Substitutions in a nanobody against a bacterial DRTGG domain protein

The target was a bacterial DRTGG domain-containing protein, possibly one domain of a longer chain. Its binding site consisted mostly of loops, with a few helix residues and a little strand. All structures and binding effects described here were computed, and none were measured.

Target sequence: MSLTLAEIKVILNANVLTSKFDANTVIGMAYSADLMSDVLSFSQTDSLLITGLVDKTVVRTAHVANIKAIVFARGKVPNKDTVALADEKNIPLMITNFSKYESCGRLYEKGLRNSYDAK

Starting nanobody: EVQLVESGGGLVQPGGSLRLSCAASGRTSGIDRMAWYRQAPGKGRELVAGILRNGRTFYADSVKGRFTISRDNAKNTLYLQMNSLRPEDTAVYYCAAGDDDDDDDDDDDDDYGYYWGQGTLVTVSS

Here is the predicted structure of the unmutated complex.
């Protein structure tokens, strides 16, 4: 099951922080991780990452892992350099007030798999 | 090294308005983002509105169209204009500021890598 970024934004009541945001981008899988080694282990090109981290390391790792978009949980706002790097790498960033668990649950109910378990 | 002091909270009836202020002092030149959070009794702290150094603003869906965040850079003061207040807006409102030197990558603490004010209580009740 897949969702567009527009649908994900609505499901998570999210705010888009990046200036580059293609609402029609299709996401085939989602997963949650706070260890960058775990992010690297799930290198999939159609993935959305949900994380409790907010720094540039998340964006750099997502770029290397070919992650398509990032959601920051719990209302955490990244600094301007993190947003700028995400725009440079064409990785949309969103924030949600939902916890990581609640965010995963809402997307799972809509058919997005937790790609962390897909190996 | 950054101090944040909120003011403007109080008791107001549904449909009323309040304007919150947050005065920032100390080493404020590095601040690249400011935000208002709120915490109702028994609930987690949630983002209400944020503003980045470049002027970009964003709002929780529950307050869009009713609340307006703004910043007076000359006074180092953040504002939250709250209109059409509802009982569910009752909370302690916190001002938060992050600077461009912060590294927030592993921090799961409640501080979010911010400087935090002490909070100001807003009660919306008839």
């Amino acid at each position: 099951m897949s969702l567009t970024l527009a649908e994900i934004k609505v499901i998570l009541n999210a705010n888009v922080l990046t200036s580059k945001f293609d609402a029609n981008t299709v996401i085939g899988m989602a997963y949650s991780a706070d260890l960058m080694s775990d992010v690297l282990s799930f290198s999939q090109t159609d993935s959305l990452l949900i994380t409790g981290l907010v720094d540039k390391t998340v964006v750099r790792t997502a770029h290397v892992a070919n992650i398509k978009a990032i959601v920051f949980a719990r209302g955490k706002v990244p600094n301007k350099d993190t947003v700028a790097l995400a725009d440079e790498k064409n990785i949309p960033l969103m924030i949600t007030n939902f916890s990581k668990y609640e965010s995963c649950g809402r997307l799972y109910e809509k058919g997005l798999r937790n790609s962390y378990d897909a190996k | 090294e950054v101090q944040l002091v909120e003011s403007g909270g109080g008791l107001v009836q549904p449909g009323g308005s309040l304007r919150l202020s947050c005065a920032a002092s100390g080493r404020t030149s590095g601040i690249d983002r400011m935000a208002w959070y709120r915490q109702a009794p028994g609930k987690g702290r949630e983002l209400v509105a944020g503003i980045l150094r470049n002027g970009r603003t964003f709002y929780a869906d529950s307050v869009k169209g009713r609340f307006t965040i703004s910043r007076d850079n000359a006074k180092n003061t953040l504002y939250l204009q709250m209109n059409s207040l509802r009982p569910e807006d009752t909370a302690v409102y916190y001002c938060a500021a992050g600077d461009d030197d912060d590294d927030d990558d592993d921090d799961d603490d409640d501080d979010y890598g911010y400087y935090w004010g002490q909070g100001t209580l807003v009660t919306v009740s008839s």

Residues are numbered sequentially along each chain, not by an antibody scheme. The nanobody's three binding loops (CDR1, CDR2 and CDR3) and part of its framework met the target around Gly75 to Lys80 and near Asn15, Leu17 and Ile95. Each round made one substitution in the best design so far, and only improvements were carried forward.

In round 1, Asp108 to Tyr in CDR3 was predicted to be severely damaging. The aspartate had no stable contact with the target, yet the variant could not be placed on it reliably. The contacts did not explain why.

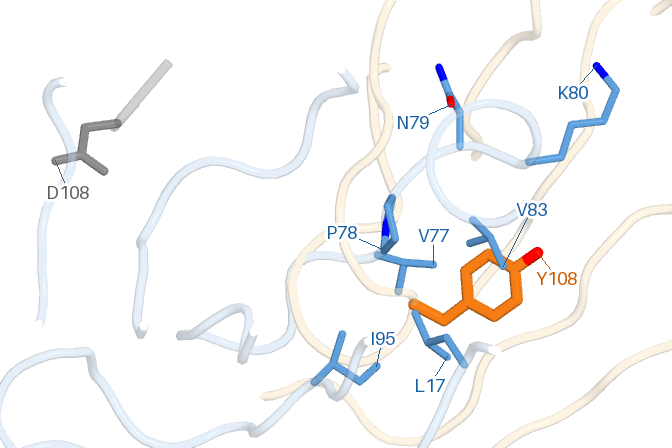
Asp108 to Tyr overlaid on the earlier pose, with the old side chain gray, the new one orange and target residues, including Val77 to Lys80, blue. The close-ups each come from a single predicted structure, whose polar contacts are dashed; the text goes by what most predictions agree on, which may be fewer bonds.

Round 2 changed Arg56 to Asn in CDR2, which was predicted to be tolerated. Arginine had hydrogen-bonded to the backbone of target Leu17 and Thr18, whereas asparagine made no lasting contact. Those bonds apparently added little overall.

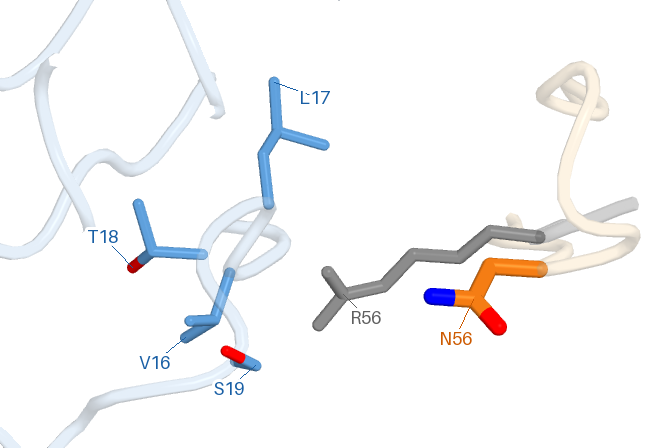
Arg56 to Asn beside target Val16 to Ser19.

With Tyr59 to Thr in CDR2, the modelled interface improved in round 3, and the substitution was kept. Both residues bonded to target Asn15 through their own backbone. Elsewhere, binder Leu47 gained contact with target Ile95, and binder Tyr112 gained a hydrogen bond to the backbone of target Arg74. The smaller side chain may have let the nanobody settle differently.

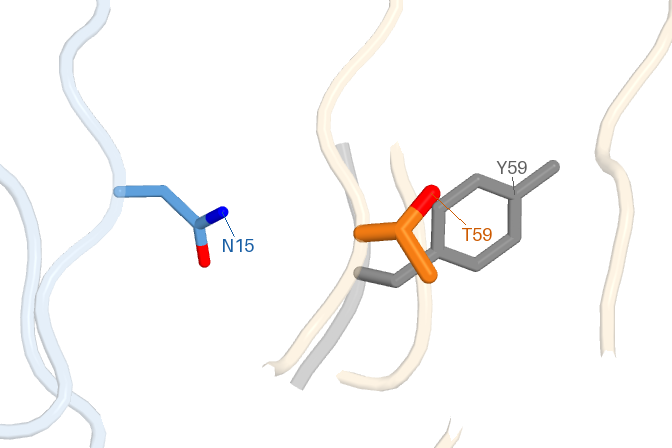
Tyr59 to Thr beside target Asn15.

Round 4 tried Asp107 to Tyr in CDR3, and the modelled interface deteriorated. Aspartate had grazed target Lys76, and the ring only brushed Gly52, Leu53 and Lys76. Binder Leu47 also lost its contact with target Ile95, so the added bulk may have disturbed packing elsewhere.

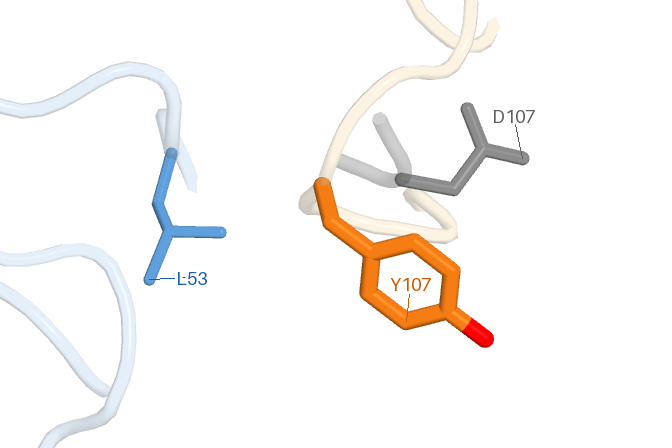
Asp107 to Tyr near target Leu53, with the earlier binder overlaid on the new pose.

Arg56 to Glu, in round 5, was predicted to be damaging. Arginine's hydrogen bonds and its packing against target Thr18 and Ser19 gave way to a faint contact with Leu17, and binder Leu47 came away from target Gly75. Since asparagine had shed the bonds harmlessly, the negative charge was the likelier problem.

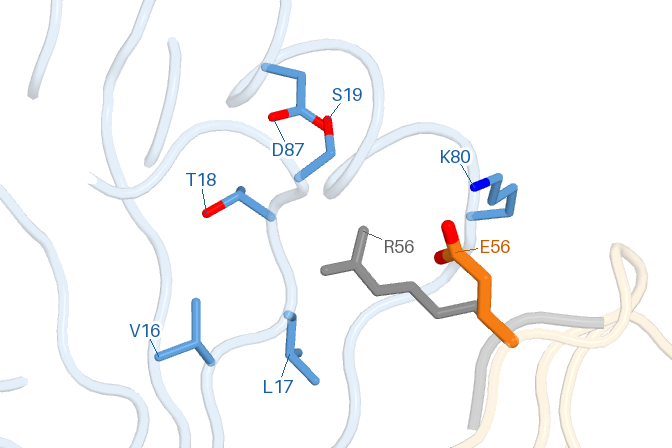
Arg56 to Glu with target Val16 to Ser19, Lys80 and Asp87.

In round 6, Asp106 to Met in CDR3 made the modelled interface deteriorate sharply. As at position 108, the aspartate had no consistent target partner and the variant had no reliable binding position. An effect on loop shape was possible, but the contacts offered no explanation.

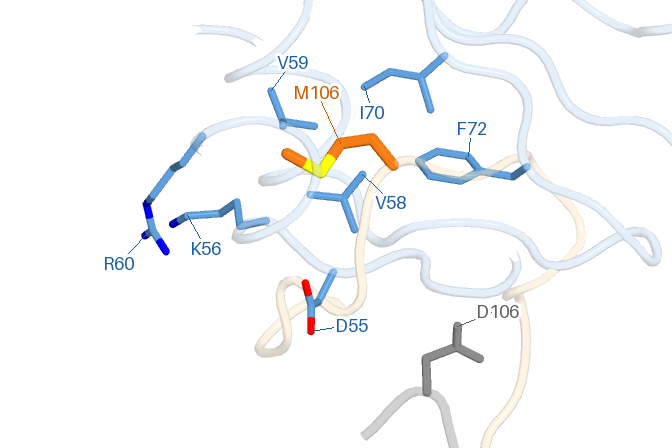
Asp106 to Met overlaid on the earlier pose, near target residues including Asp55, Lys56 and Arg60.

Round 7 changed Arg53 to Ala in CDR2, which was predicted to be advantageous and was carried forward. Arginine had rested against target Lys80, bringing two positive charges together. Alanine kept the contact without the charge, probably relieving repulsion. Binder Asp61 also came to lie against target Asn13.

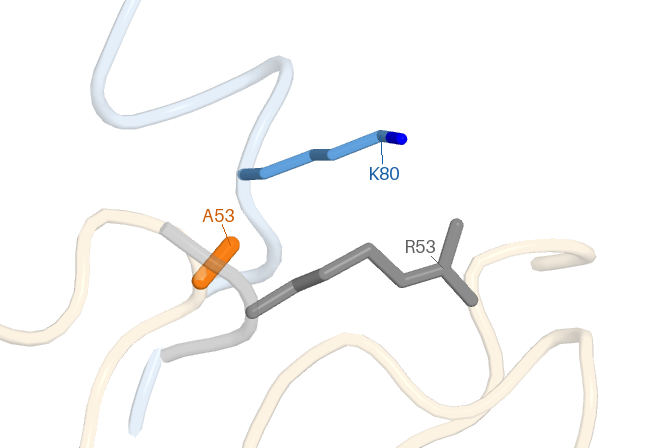
Arg53 to Ala beside target Lys80.

Arg56 to Leu followed in round 8, and the modelled interface improved, making this the best design so far. Leucine gave up the hydrogen bond to target Leu17 and lightly touched Leu17 and Val83, both hydrophobic. Target Lys80 gained a salt bridge with binder Asp32 and packing from binder Leu52 and Asn54. Binder Lys64 no longer sat near the like charge of target Lys9, although contacts with target Pro78 and Asn13 were lost. The benefit may have come more from this resettling than from leucine's own contacts.

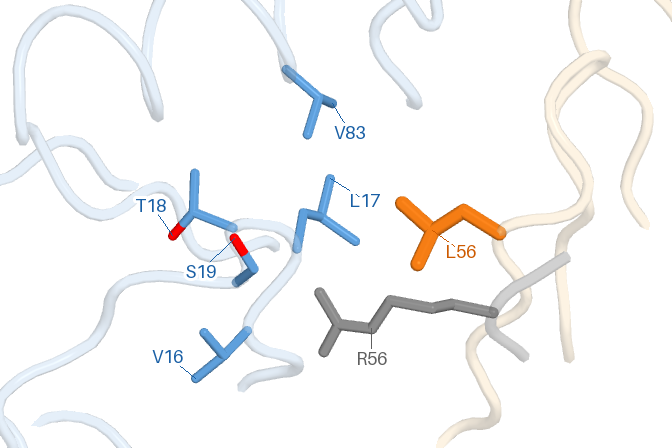
Arg56 to Leu with target Val16 to Ser19 and Val83.

In round 9, Thr57 to Lys in CDR2 left the modelled interface about level. Neither side chain engaged the target in a sustained way.

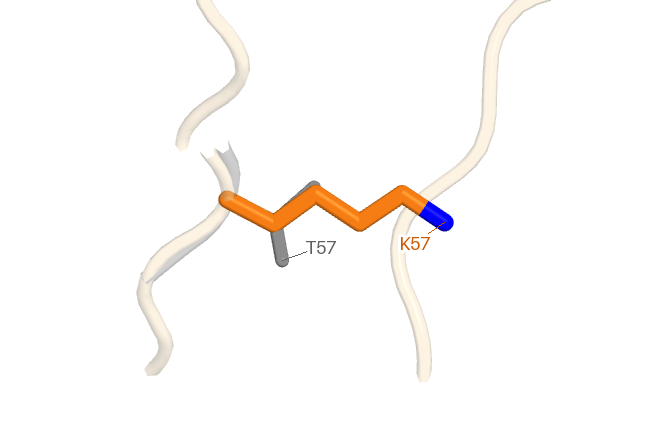
Thr57 to Lys, with no target residue close enough to draw.

Round 10, Arg33 to Val in CDR1, was predicted to be highly damaging. Valine still lay against target Val77 and Asn79, but its side chain could not replace arginine's hydrogen bond to the Val77 backbone. Bonds from binder Asp100 to target Asn79 and binder Asp105 to target Val54 also disappeared. The long, hydrogen-donating arginine seemed to help hold this region together.

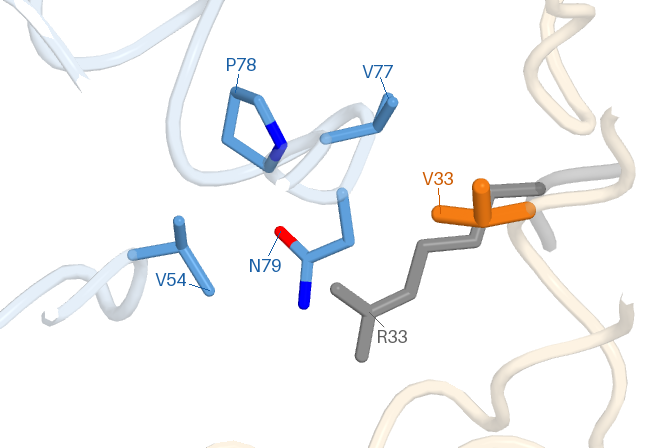
Arg33 to Val with target Val54, Val77, Pro78 and Asn79.

Tyr114 to Phe in CDR3 was predicted to be tolerated in round 11. Removing the hydroxyl exchanged a hydrogen bond to the backbone of target Val77 for packing against that residue. Binder Asp100, Asp105 and Tyr112 lost hydrogen bonds too, while binder Leu56 settled against target Leu17. The new packing may have offset the losses.

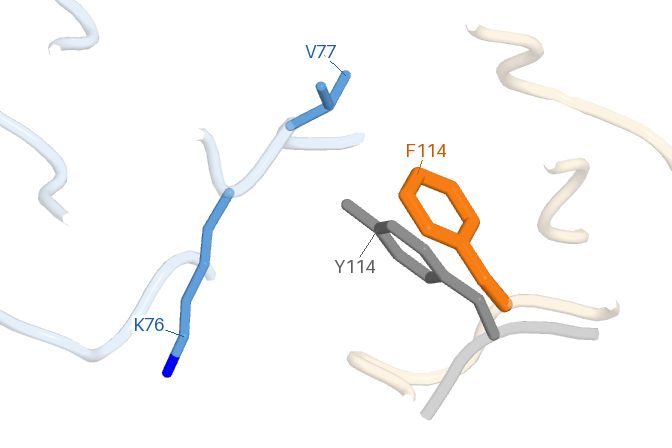
Tyr114 to Phe beside target Lys76 and Val77.

Round 12 reversed a CDR3 charge with Asp105 to Lys, and the predicted effect was neutral. Aspartate had formed a salt bridge with target Lys76 and a hydrogen bond to the Val54 backbone. Lysine merely skimmed target Leu53, Asp55 and Thr57, suggesting that both interactions were dispensable.

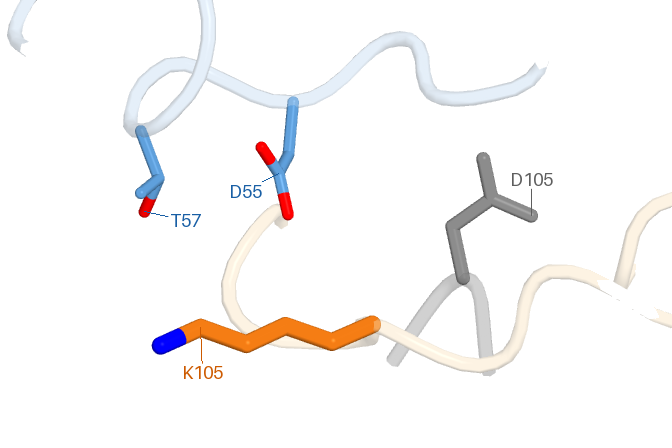
Asp105 to Lys near target Asp55 and Thr57, with the earlier binder overlaid on the new pose.

In round 13, Asp108 to Asn was predicted to be tolerated. Neither residue held a contact with the target. Asparagine is close to aspartate in shape, so tyrosine's earlier effect may have reflected bulk more than lost charge, though the surrounding design had changed since then.

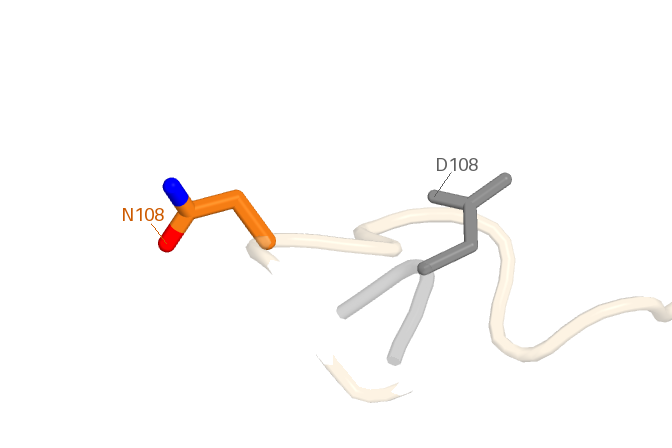
Asp108 to Asn, with the earlier binder overlaid on the new pose and no target residue near enough to draw.

With Asp105 to Tyr in round 14, the modelled interface held steady. The ring lay against target Val54 and Lys76, replacing polar interactions with packing. Binder Arg33 regained contact with target Pro78, while binder Asp104 met the like charge of target Asp55.

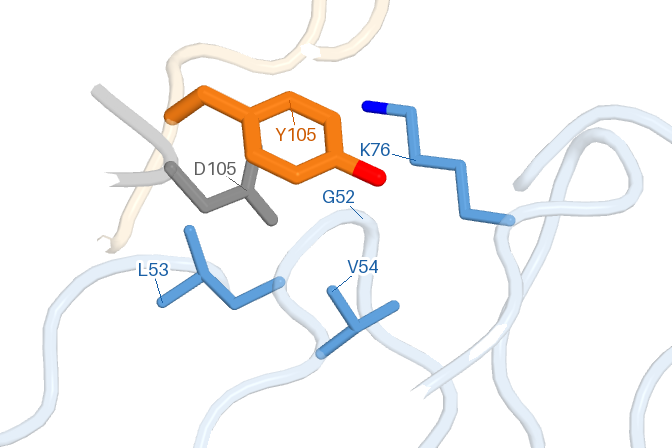
Asp105 to Tyr with target Gly52, Leu53, Val54 and Lys76.

Round 15 tried Asp103 to Ile in CDR3, with little predicted change. It removed a negative charge near target Asp55 and added hydrophobic contact with target Val54. Binder Arg33 reached target Pro78, but binder Asp105 lost its bond to Val54.

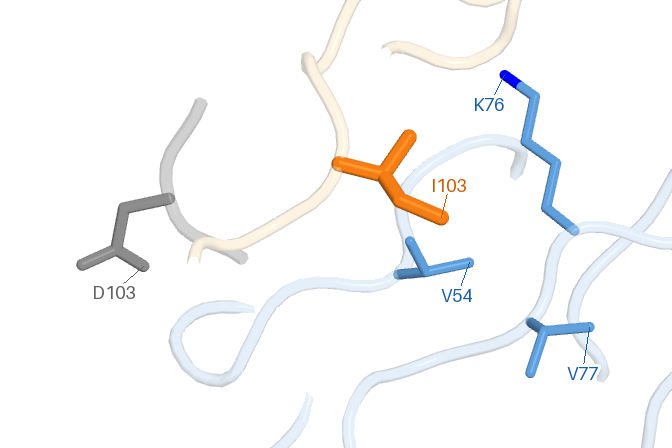
Asp103 to Ile near target Val54, Lys76 and Val77, with the earlier binder overlaid on the new pose.

Asp103 to Lys, in round 16, was predicted to be neutral too. Lysine could in principle have paired with target Asp55, but it found no regular partner. Together with the isoleucine result, this suggested that the original repulsion cost little.

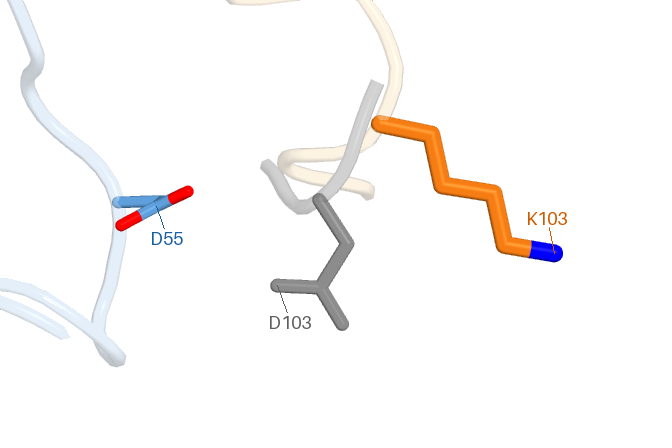
Asp103 to Lys near target Asp55.

In round 17, Asp32 to Glu in CDR1 caused the modelled interface to deteriorate. Glutamate kept the salt bridge to target Lys80 but lost the hydrogen bond to its backbone and the packing against Asn79 and Lys80. Binder Arg33 gained a bond to target Asn79, while binder Asp105 and Tyr112 gave up contacts. One extra methylene group apparently spoiled a close fit.

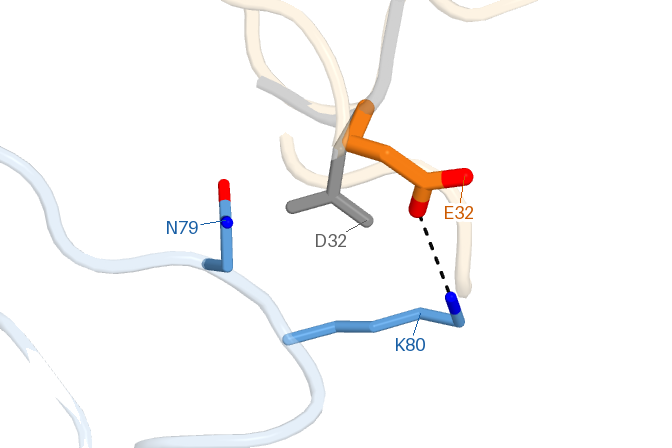
Asp32 to Glu beside target Asn79 and Lys80.

Round 18 changed Asp107 to Gly, which was predicted to be tolerated. Glycine removed a negative charge near target Asp34 and made no contact of its own, while binder Asp105 lost its bond to target Val54. Unlike tyrosine, it added no bulk to accommodate.

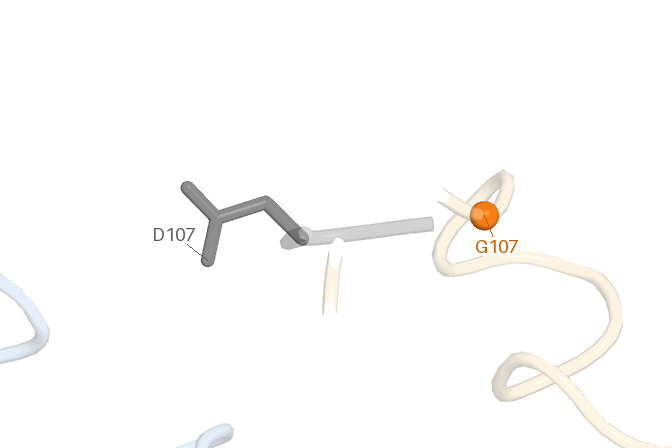
Asp107 to Gly, with the earlier binder overlaid on the new pose and no target residue within drawing range.

The best design overall came from round 8 and combined Tyr59 to Thr, Arg53 to Ala and Arg56 to Leu. It ranked far above the start, and its interface was predicted with confidence.

Final nanobody: EVQLVESGGGLVQPGGSLRLSCAASGRTSGIDRMAWYRQAPGKGRELVAGILANGLTFTADSVKGRFTISRDNAKNTLYLQMNSLRPEDTAVYYCAAGDDDDDDDDDDDDDYGYYWGQGTLVTVSS

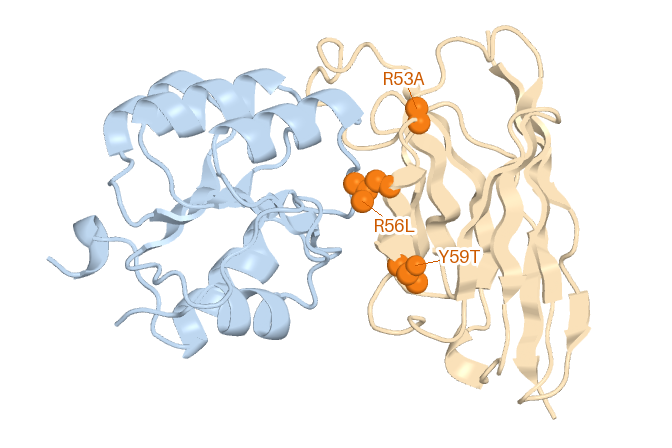
The final complex, with the target pale blue, the nanobody pale orange and its Ala53, Leu56 and Thr59 side chains as orange spheres.

The predictions favored a binder that hydrogen-bonded to the backbone of the target's Arg74 to Lys80 stretch. The clearest requirements lay in CDR1, with a short acid at position 32 and arginine's reach and hydrogen bonding at 33. Binder Tyr37, Tyr112 and Tyr114 bonded to the same stretch, though phenylalanine sufficed at 114. Binder Leu47 and Phe58 covered the hydrophobic target residues Val77 and Ile95, but neither was varied. In CDR2, the predictions preferred small, uncharged alanine at 53, hydrophobic leucine at 56 and threonine over tyrosine at 59.

They argued against arginine at binder position 53 beside target Lys80, glutamate at 32 or 56, and valine at 33. In CDR3, positions 103 and 105 accepted quite different side chains without gain, whereas larger, more hydrophobic residues at 106, 107 and 108 were predicted to be damaging, even though those positions had little direct contact with the target.